How does a small protein grip a site where greasy side chains sit among charged and polar ones? That was the problem posed by the ssDNA-binding domain-containing Protection of telomeres protein 1 from Rhizopus, whose strands and loops offered both kinds of chemistry to a 76-residue minibinder.

The target sequence: MPYSRRRPLLRTCDIANSHTDFFDYIGMVVTLHELIPNKIIINLTDFTENPRPYENTHLSIDYRLVIQATVWDGNTIPARNLSIGDFVLLEDVMRKNINGVLAFTLHGKNIDRLFVHKLARSDIRLRDLLERKRVYEEERLIEITREESPADQPTIIDSGKKKKKKKKKKKKKK

The starting binder: MEKDVKVYYDKKFQKGKIIQEGDILQVILEDDEEIYDIKDLKLKRIQVLNEEGYVEDILLVRNKKGEPIMPIILNQ

Computed backbone of the complex, before any changes:
Amino acid sequence: MPYSRRRPLLRTCDIANSHTDFFDYIGMVVTLHELIPNKIIINLTDFTENPRPYENTHLSIDYRLVIQATVWDGNTIPARNLSIGDFVLLEDVMRKNINGVLAFTLHGKNIDRLFVHKLARSDIRLRDLLERKRVYEEERLIEITREESPADQPTIIDSGKKKKKKKKKKKKKK
Amino acid sequence: MEKDVKVYYDKKFQKGKIIQEGDILQVILEDDEEIYDIKDLKLKRIQVLNEEGYVEDILLVRNKKGEPIMPIILNQ
């Protein structure tokens, strides 16, 4: 190959301020819907914040961490094989700003190569995503447990155990 | 129950009406109609952002095998 073009790999939180419209993306499938034969909508997360989301109350993940991808034409073929919870690399996607909402598309241009790659959980490129996922799930479990406590007799929370997750502690009085 | 909608039919979204009476779902279009027994369908409501930036409530209609028949946009 005398010439190859590499797209930057962007996280959800980096897309809006990127200097390029085209990028690669790695995320977890939150929902996947075949709308019409040549159009699939995938809601994705990498557990970083979307600065311009749309509110969707039918998601299992905080919508502020979710970005909608639209997959067109020939790329719908490999996309149909994805399931909720799969990890995917999408190559050569294009940033979209639709009425102030951040999204992206995977156009079905020349389909002489594969642009949709299901990733094994052991893929080294998933390491940071999986850690963010673990932290997200841990924080959600703690929040659920706290809300179920009617009498406030808390066991002392060991703040030292959260060193990986910086100490922007909410001060809780009362 | 009766509701004005947009239905993907004949390769395009077009104005239509859905009528549900018991287990019968009737989809009425300008030049056609489809009648379904709801027990033969798999129905799911979703939300999507459309290309104009509005959130659409969509009823996905699939057959027993899970194959898509038509999406119906409920909030036109």
């Amino acid at each position: 190959m005398p010439y190859s073009r590499r797209r930057p790999l962007l996280r959800t939180c980096d897309i809006a301020n990127s200097h390029t419209d085209f990028f690669d993306y790695i995320g977890m499938v939150v929902t996947l819907h075949e709308l019409i034969p040549n159009k699939i909508i995938i809601n994705l997360t990498d557990f970083t914040e979307n600065p311009r989301p749309y509110e969707n109350t039918h998601l299992s993940i905080d919508y502020r961490l979710v970005i909608q991808a639209t997959v067109w034409d020939g790329n719908t073929i490999p996309a149909r094989n994805l399931s909720i919870g799969d990890f995917v690399l999408l190559e050569d996607v294009m940033r979209k700003n639709i009425n102030g909402v951040l999204a992206f598309t995977l156009h079905g241009k020349n389909i002489d190569r594969l642009f949709v790659h299901k990733l094994a959980r052991s893929d080294i490129r998933l390491r940071d995503l999986l850690e963010r996922k673990r932290v997200y799930e841990e924080e959600r479990l703690i929040e659920i447990t706290r809300e179920e406590s009617p009498a406030d007799q808390p066991t002392i929370i060991d703040s030292g155990k959260k060193k990986k997750k910086k100490k922007k502690k909410k001060k809780k009085k009362k | 129950m009766e509701k004005d909608v947009k239905v993907y039919y004949d390769k395009k979204f077009q104005k239509g009406k859905i009528i549900q009476e018991g287990d019968i779902l009737q989809v009425i279009l300008e030049d056609d109609e489809e009648i379904y027994d709801i027990k033969d369908l798999k129905l799911k409501r979703i939300q999507v952002l459309n290309e104009e930036g509005y959130v659409e409530d969509i009823l996905l209609v699939r057959n027993k095998k899970g194959e898509p028949i038509m999406p119906i946009i409920l909030n036109q």

Every structure and binding outcome here was predicted, and none was measured. In each round, a script made substitutions in the best binder so far, which we will call the parent sequence.

## Round 1: V55R

We begin on the binder's sixth strand, where V55 rested against target Y54. Regarding the target, the V55R variant was a worse predicted binder than the parent sequence. Arginine still lay against Y54, so the contacts did not explain the decline.

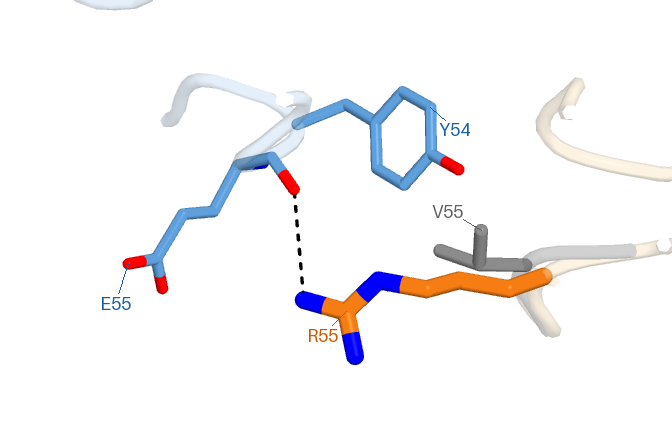
V55R beside target Y54 and E55, with the old side chain gray, the new one orange and target residues blue. Dashes in these pictures mark polar contacts in a single prediction; the discussion ignores those that don't recur across predictions.

## Round 2: N50Y+G53R

Binder N50 and G53 flanked a short loop. Both grazed target I98, and G53 also brushed target N99. N50Y+G53R was a large loss for predicted binding, with no reliable placement on the target. Bulky side chains may have crowded the turn, though neither substitution was tested alone.

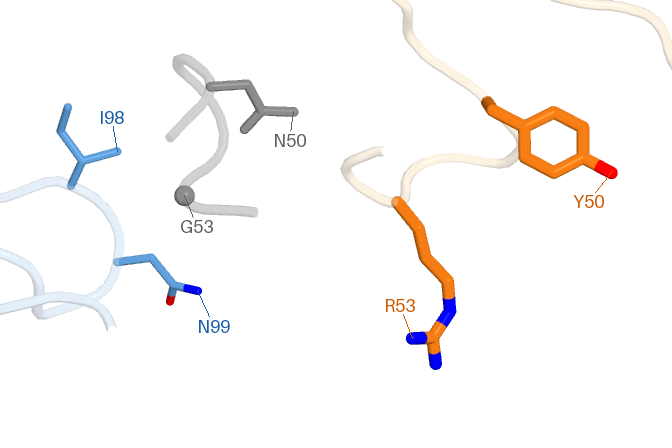
N50Y+G53R near target I98 and N99.

## Round 3: Y8E

On the binder's first strand, Y8 leaned on target I36 and P37. Versus the parent sequence, Y8E was predicted to bind worse. Glutamate only skimmed target I36 and K39, and binder F13, E51 and I58 lost contacts too. A charge was probably a poor replacement for a ring covering nonpolar surface.

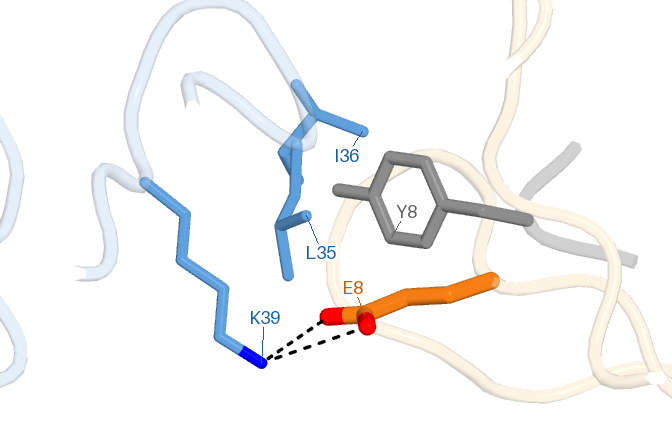
Y8E with target L35, I36 and K39.

## Round 4: L49N

L49, on the binder's fifth strand, nestled among target Y54, I98 and V101, while its backbone hydrogen-bonded to target Q68. In silico, the L49N variant's affinity declined sharply relative to the parent sequence. No dependable pose emerged. Asparagine is near leucine in size, but its polar amide likely suited this hydrophobic patch poorly.

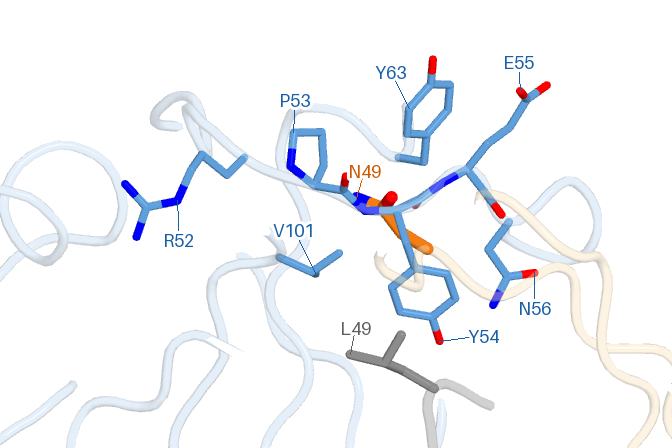
L49N amid target residues including Y54 and V101.

## Round 5: L49F+E51L

The same leucine changed alongside binder E51, a loop residue salt-bridged to target K39. Against this target, L49F+E51L was a far worse predicted binder than the parent sequence. The complex could not be modelled with confidence. An oversized ring, the missing charge pair, or both could have been responsible.

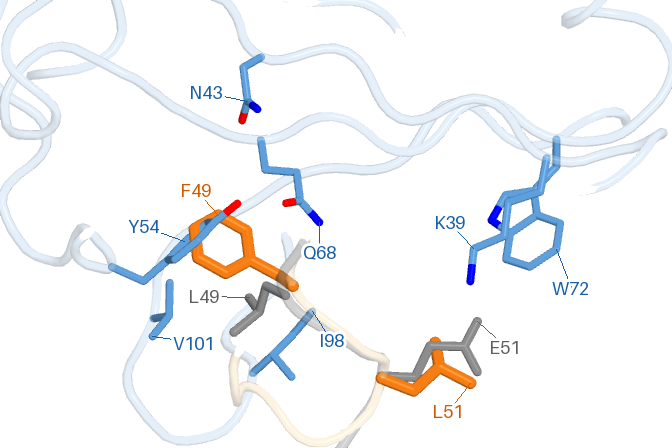
L49F+E51L with target residues including K39, Y54, I98 and V101.

## Round 6: V55F

Binder V55, the neighbor of target Y54, next became phenylalanine. V55F was a loss for predicted binding, and its pose was uncertain. Aromatic rings can stack, but considering arginine as well, this position may have had little use for bulk.

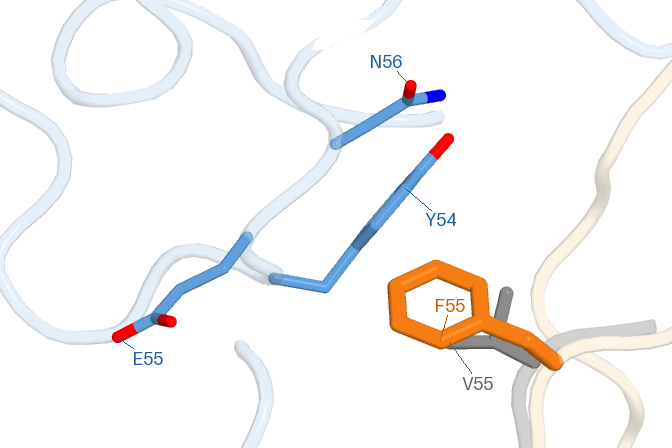
V55F beside target Y54, E55 and N56.

## Round 7: E51L+L60A

This pair replaced binder E51, the partner of target K39, and binder L60, which sat against target H33 from the sixth strand. Versus the parent sequence, E51L+L60A was predicted to bind far worse, without a convincing docked arrangement. Leucine cannot form a salt bridge and alanine covers little surface, so either could have mattered.

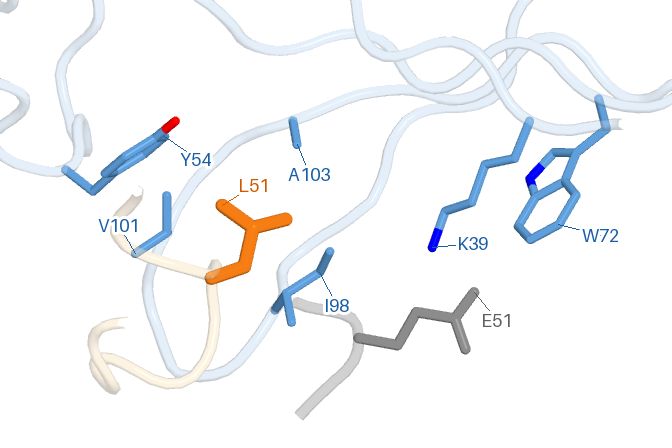
E51L with target residues including K39 and W72.

## Round 8: E52A

In the binder's loop, E52 made only glancing contact with target I98 and N99. In silico, the E52A variant's affinity fell far below that of the parent sequence. No trustworthy pose remained, a result those slight contacts did not explain.

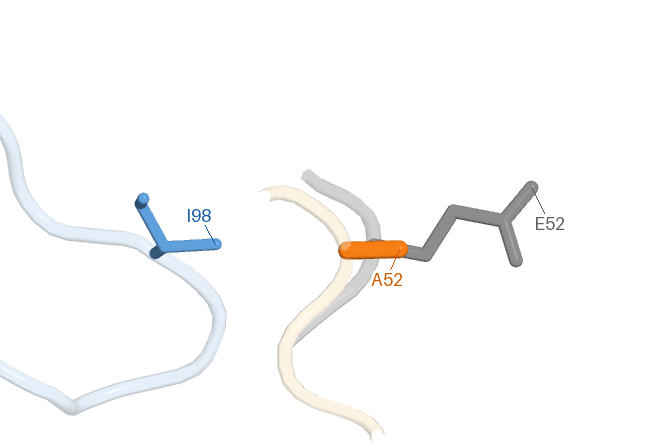
E52A near target I98.

## Round 9: V48Y

On the binder's fifth strand, V48 touched target I41. Regarding the target, the V48Y variant was a better predicted binder than the parent sequence. Tyrosine kept that contact, reached target L35, K39 and Q68, and hydrogen-bonded to K39. Its ring probably covered surface beyond valine's reach while offering a polar tip. V48Y was carried forward.

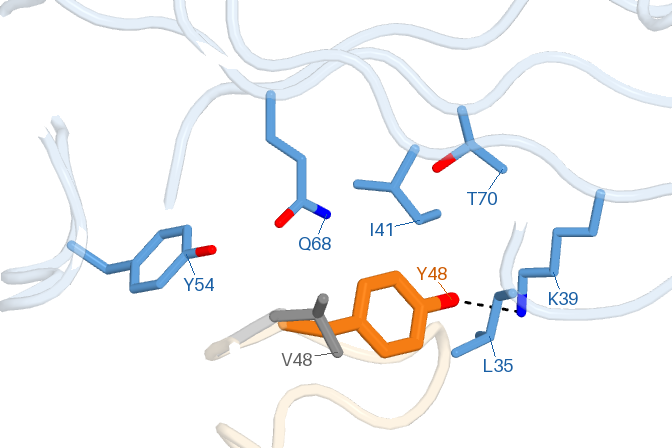
V48Y among target residues including L35, K39, I41 and Q68.

## Round 10: L49I

Binder L49, still set against target Y54, I98 and V101, became its isomer. L49I was a loss for computed binding. The backbone bond to target Q68 survived, but the V101 contact went, and binder Q47 let go of target N56 and T57. Branching closer to the backbone apparently spoiled the fit, despite similar hydrophobicity.

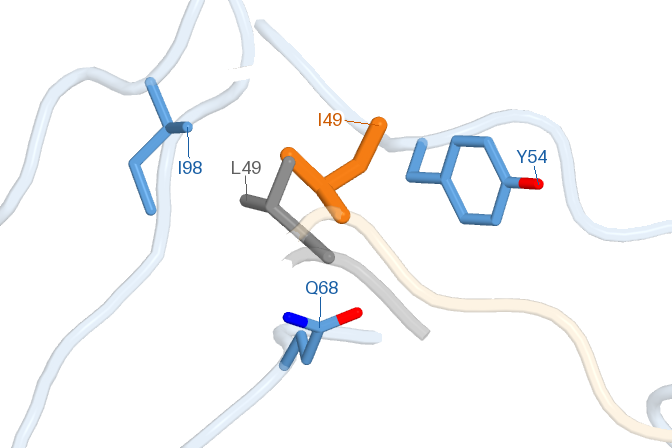
L49I with target Y54, Q68 and I98.

## Round 11: Y48W+R62P

The binder's new tyrosine, spanning target L35, K39, I41 and Q68, changed together with binder R62, which hydrogen-bonded to the backbone of target E34. Versus the parent sequence, Y48W+R62P was predicted to bind much worse, and could not be reliably placed. Tryptophan may have been too large, or proline may have disrupted the sixth strand.

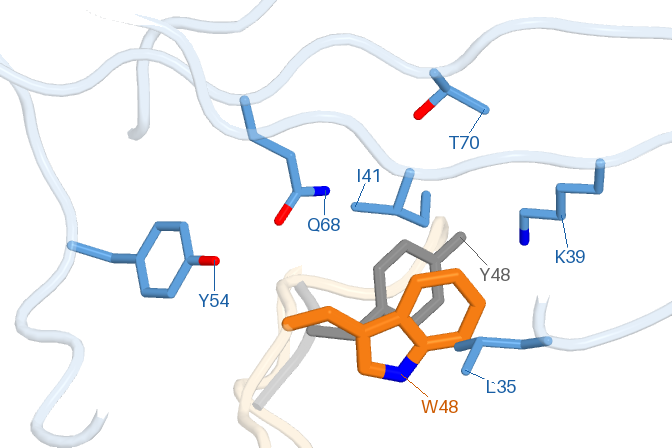
Y48W among target residues including L35, K39 and I41.

## Round 12: Q47V

Q47, on the binder's fifth strand, touched target N56 and H58 and hydrogen-bonded to target T57. In silico, the Q47V variant's affinity dropped steeply relative to the parent sequence. Its pose was unresolved. Valine's side chain cannot hydrogen-bond, and this particular parent may have depended on those bonds.

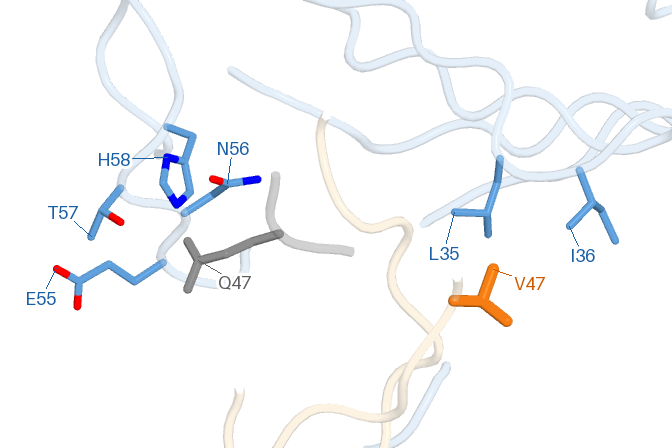
Q47V near target residues including N56, T57 and H58.

## Round 13: L49Q

Glutamine then replaced binder L49 against target Y54, I98 and V101. Toward the target, the L49Q variant was a far worse predicted binder than the parent sequence. It gained a hydrogen bond to the backbone of target I98 but left Y54. The binder shifted, and its Q47 lost target N56 and T57. The new bond seemingly could not repay the lost packing.

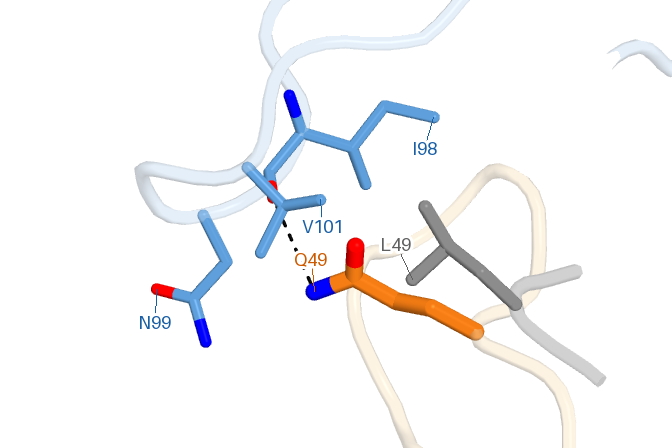
L49Q with target I98, N99 and V101.

## Round 14: V55D+P71T

Binder V55 lay against target Y54, and P71, on the binder's seventh strand, against target L35. V55D+P71T was a gain for predicted binding. Aspartate stayed against Y54 and hydrogen-bonded to it, while threonine bonded to the backbone of L35. Binder Q47 also gained bonds to target Y54 and N56. These polar links plausibly helped, but neither substitution could be credited alone. Both joined V48Y in the parent sequence.

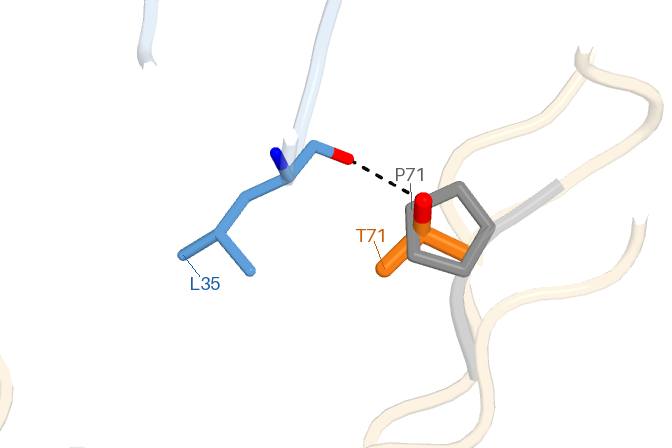
P71T beside target L35.

## Round 15: Y48D

Binder Y48 still covered target L35, K39, I41 and Q68, and now made a backbone hydrogen bond to target Y54. Versus the parent sequence, Y48D was predicted to bind far worse. Aspartate hardly reached the surface, and binder Q47 lost its hold on Y54. As with valine, a short side chain probably left too much uncovered.

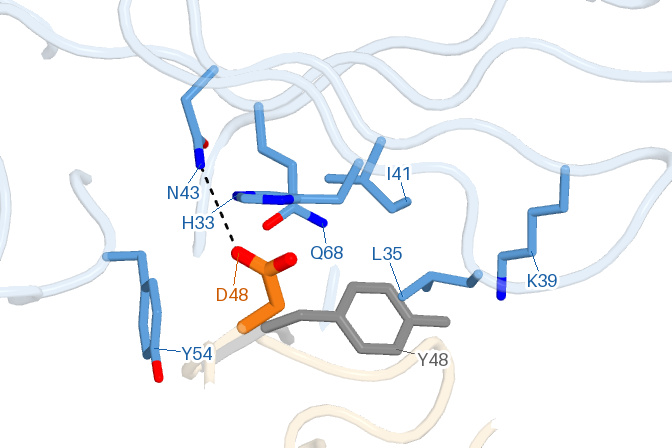
Y48D with target residues including L35, K39, I41 and Q68.

## Round 16: Q47V

Q47V returned in a different parent. Binder Q47 now hydrogen-bonded along the target stretch from Y54 to H58. In silico, the Q47V variant's affinity improved over the parent sequence. Valine kept only the backbone bond to target N56, and binder I58 lost target L35, so the contacts did not explain the gain. Perhaps, with D55 and T71 supporting the binder, valine's preference for strands outweighed the lost bonds. Q47V was carried forward.

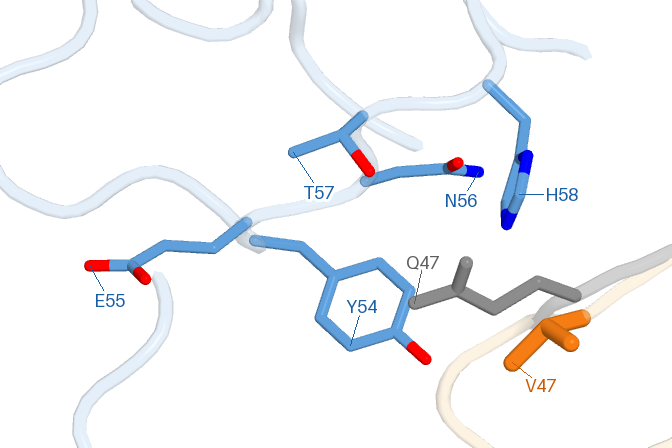
Q47V alongside target Y54 through H58.

## Round 17: V47I

Binder V47, bonded through its backbone to target N56, grew by one carbon. Regarding the target, the V47I variant was predicted to be about as good a binder as the parent sequence. Isoleucine only brushed target Y54 and N56, and binder L60 lost target H33. The extra carbon apparently offered no net benefit, and valine stayed.

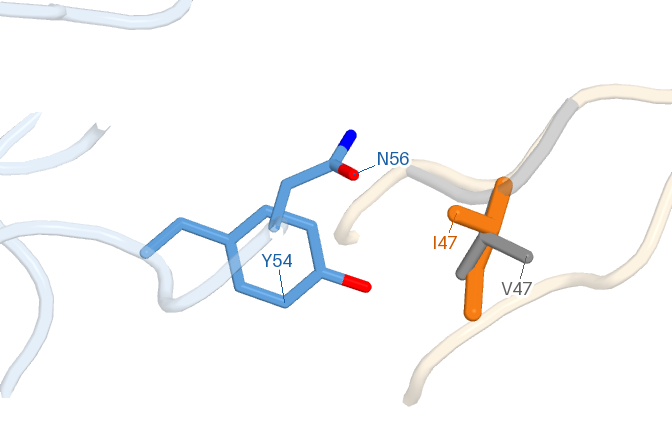
V47I near target Y54 and N56.

## What the predictions favored

The best design was Q47V+V48Y+V55D+P71T, predicted to bind far better than the start, with a confidently modelled interface.

Its sequence: MEKDVKVYYDKKFQKGKIIQEGDILQVILEDDEEIYDIKDLKLKRIVYLNEEGYDEDILLVRNKKGEPIMTIILNQ

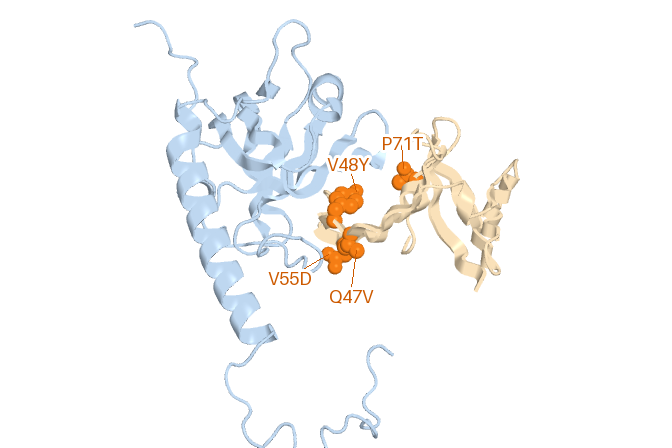
The final complex, with the target pale blue, the binder pale orange and side chains that differ from the start as orange spheres.

So what did this target want? The predictions favored a core on the binder's fifth strand, with tyrosine at 48 spanning target L35, K39, I41 and Q68, and leucine at 49 fitted to target Y54, I98 and V101. Short side chains at 48 fared worse, as did polar ones, or even isoleucine, at 49.

Around that core, they favored keeping binder Y8 against target I36 and P37, and adding the small hydrogen-bonding pair of binder D55 and T71. Valine or isoleucine suited binder position 47 with that pair present, whereas valine without it was a large predicted loss. A substitution's value could depend on its background.

The things to avoid, by these predictions, were glutamate at binder position 8, bulk at 55, and disturbance of the turn from 50 to 53, where only E52 was tested alone. The cautious choice also kept binder L60 and R62, along with the salt bridge from binder E51 to target K39, although the evidence for all three came from paired substitutions.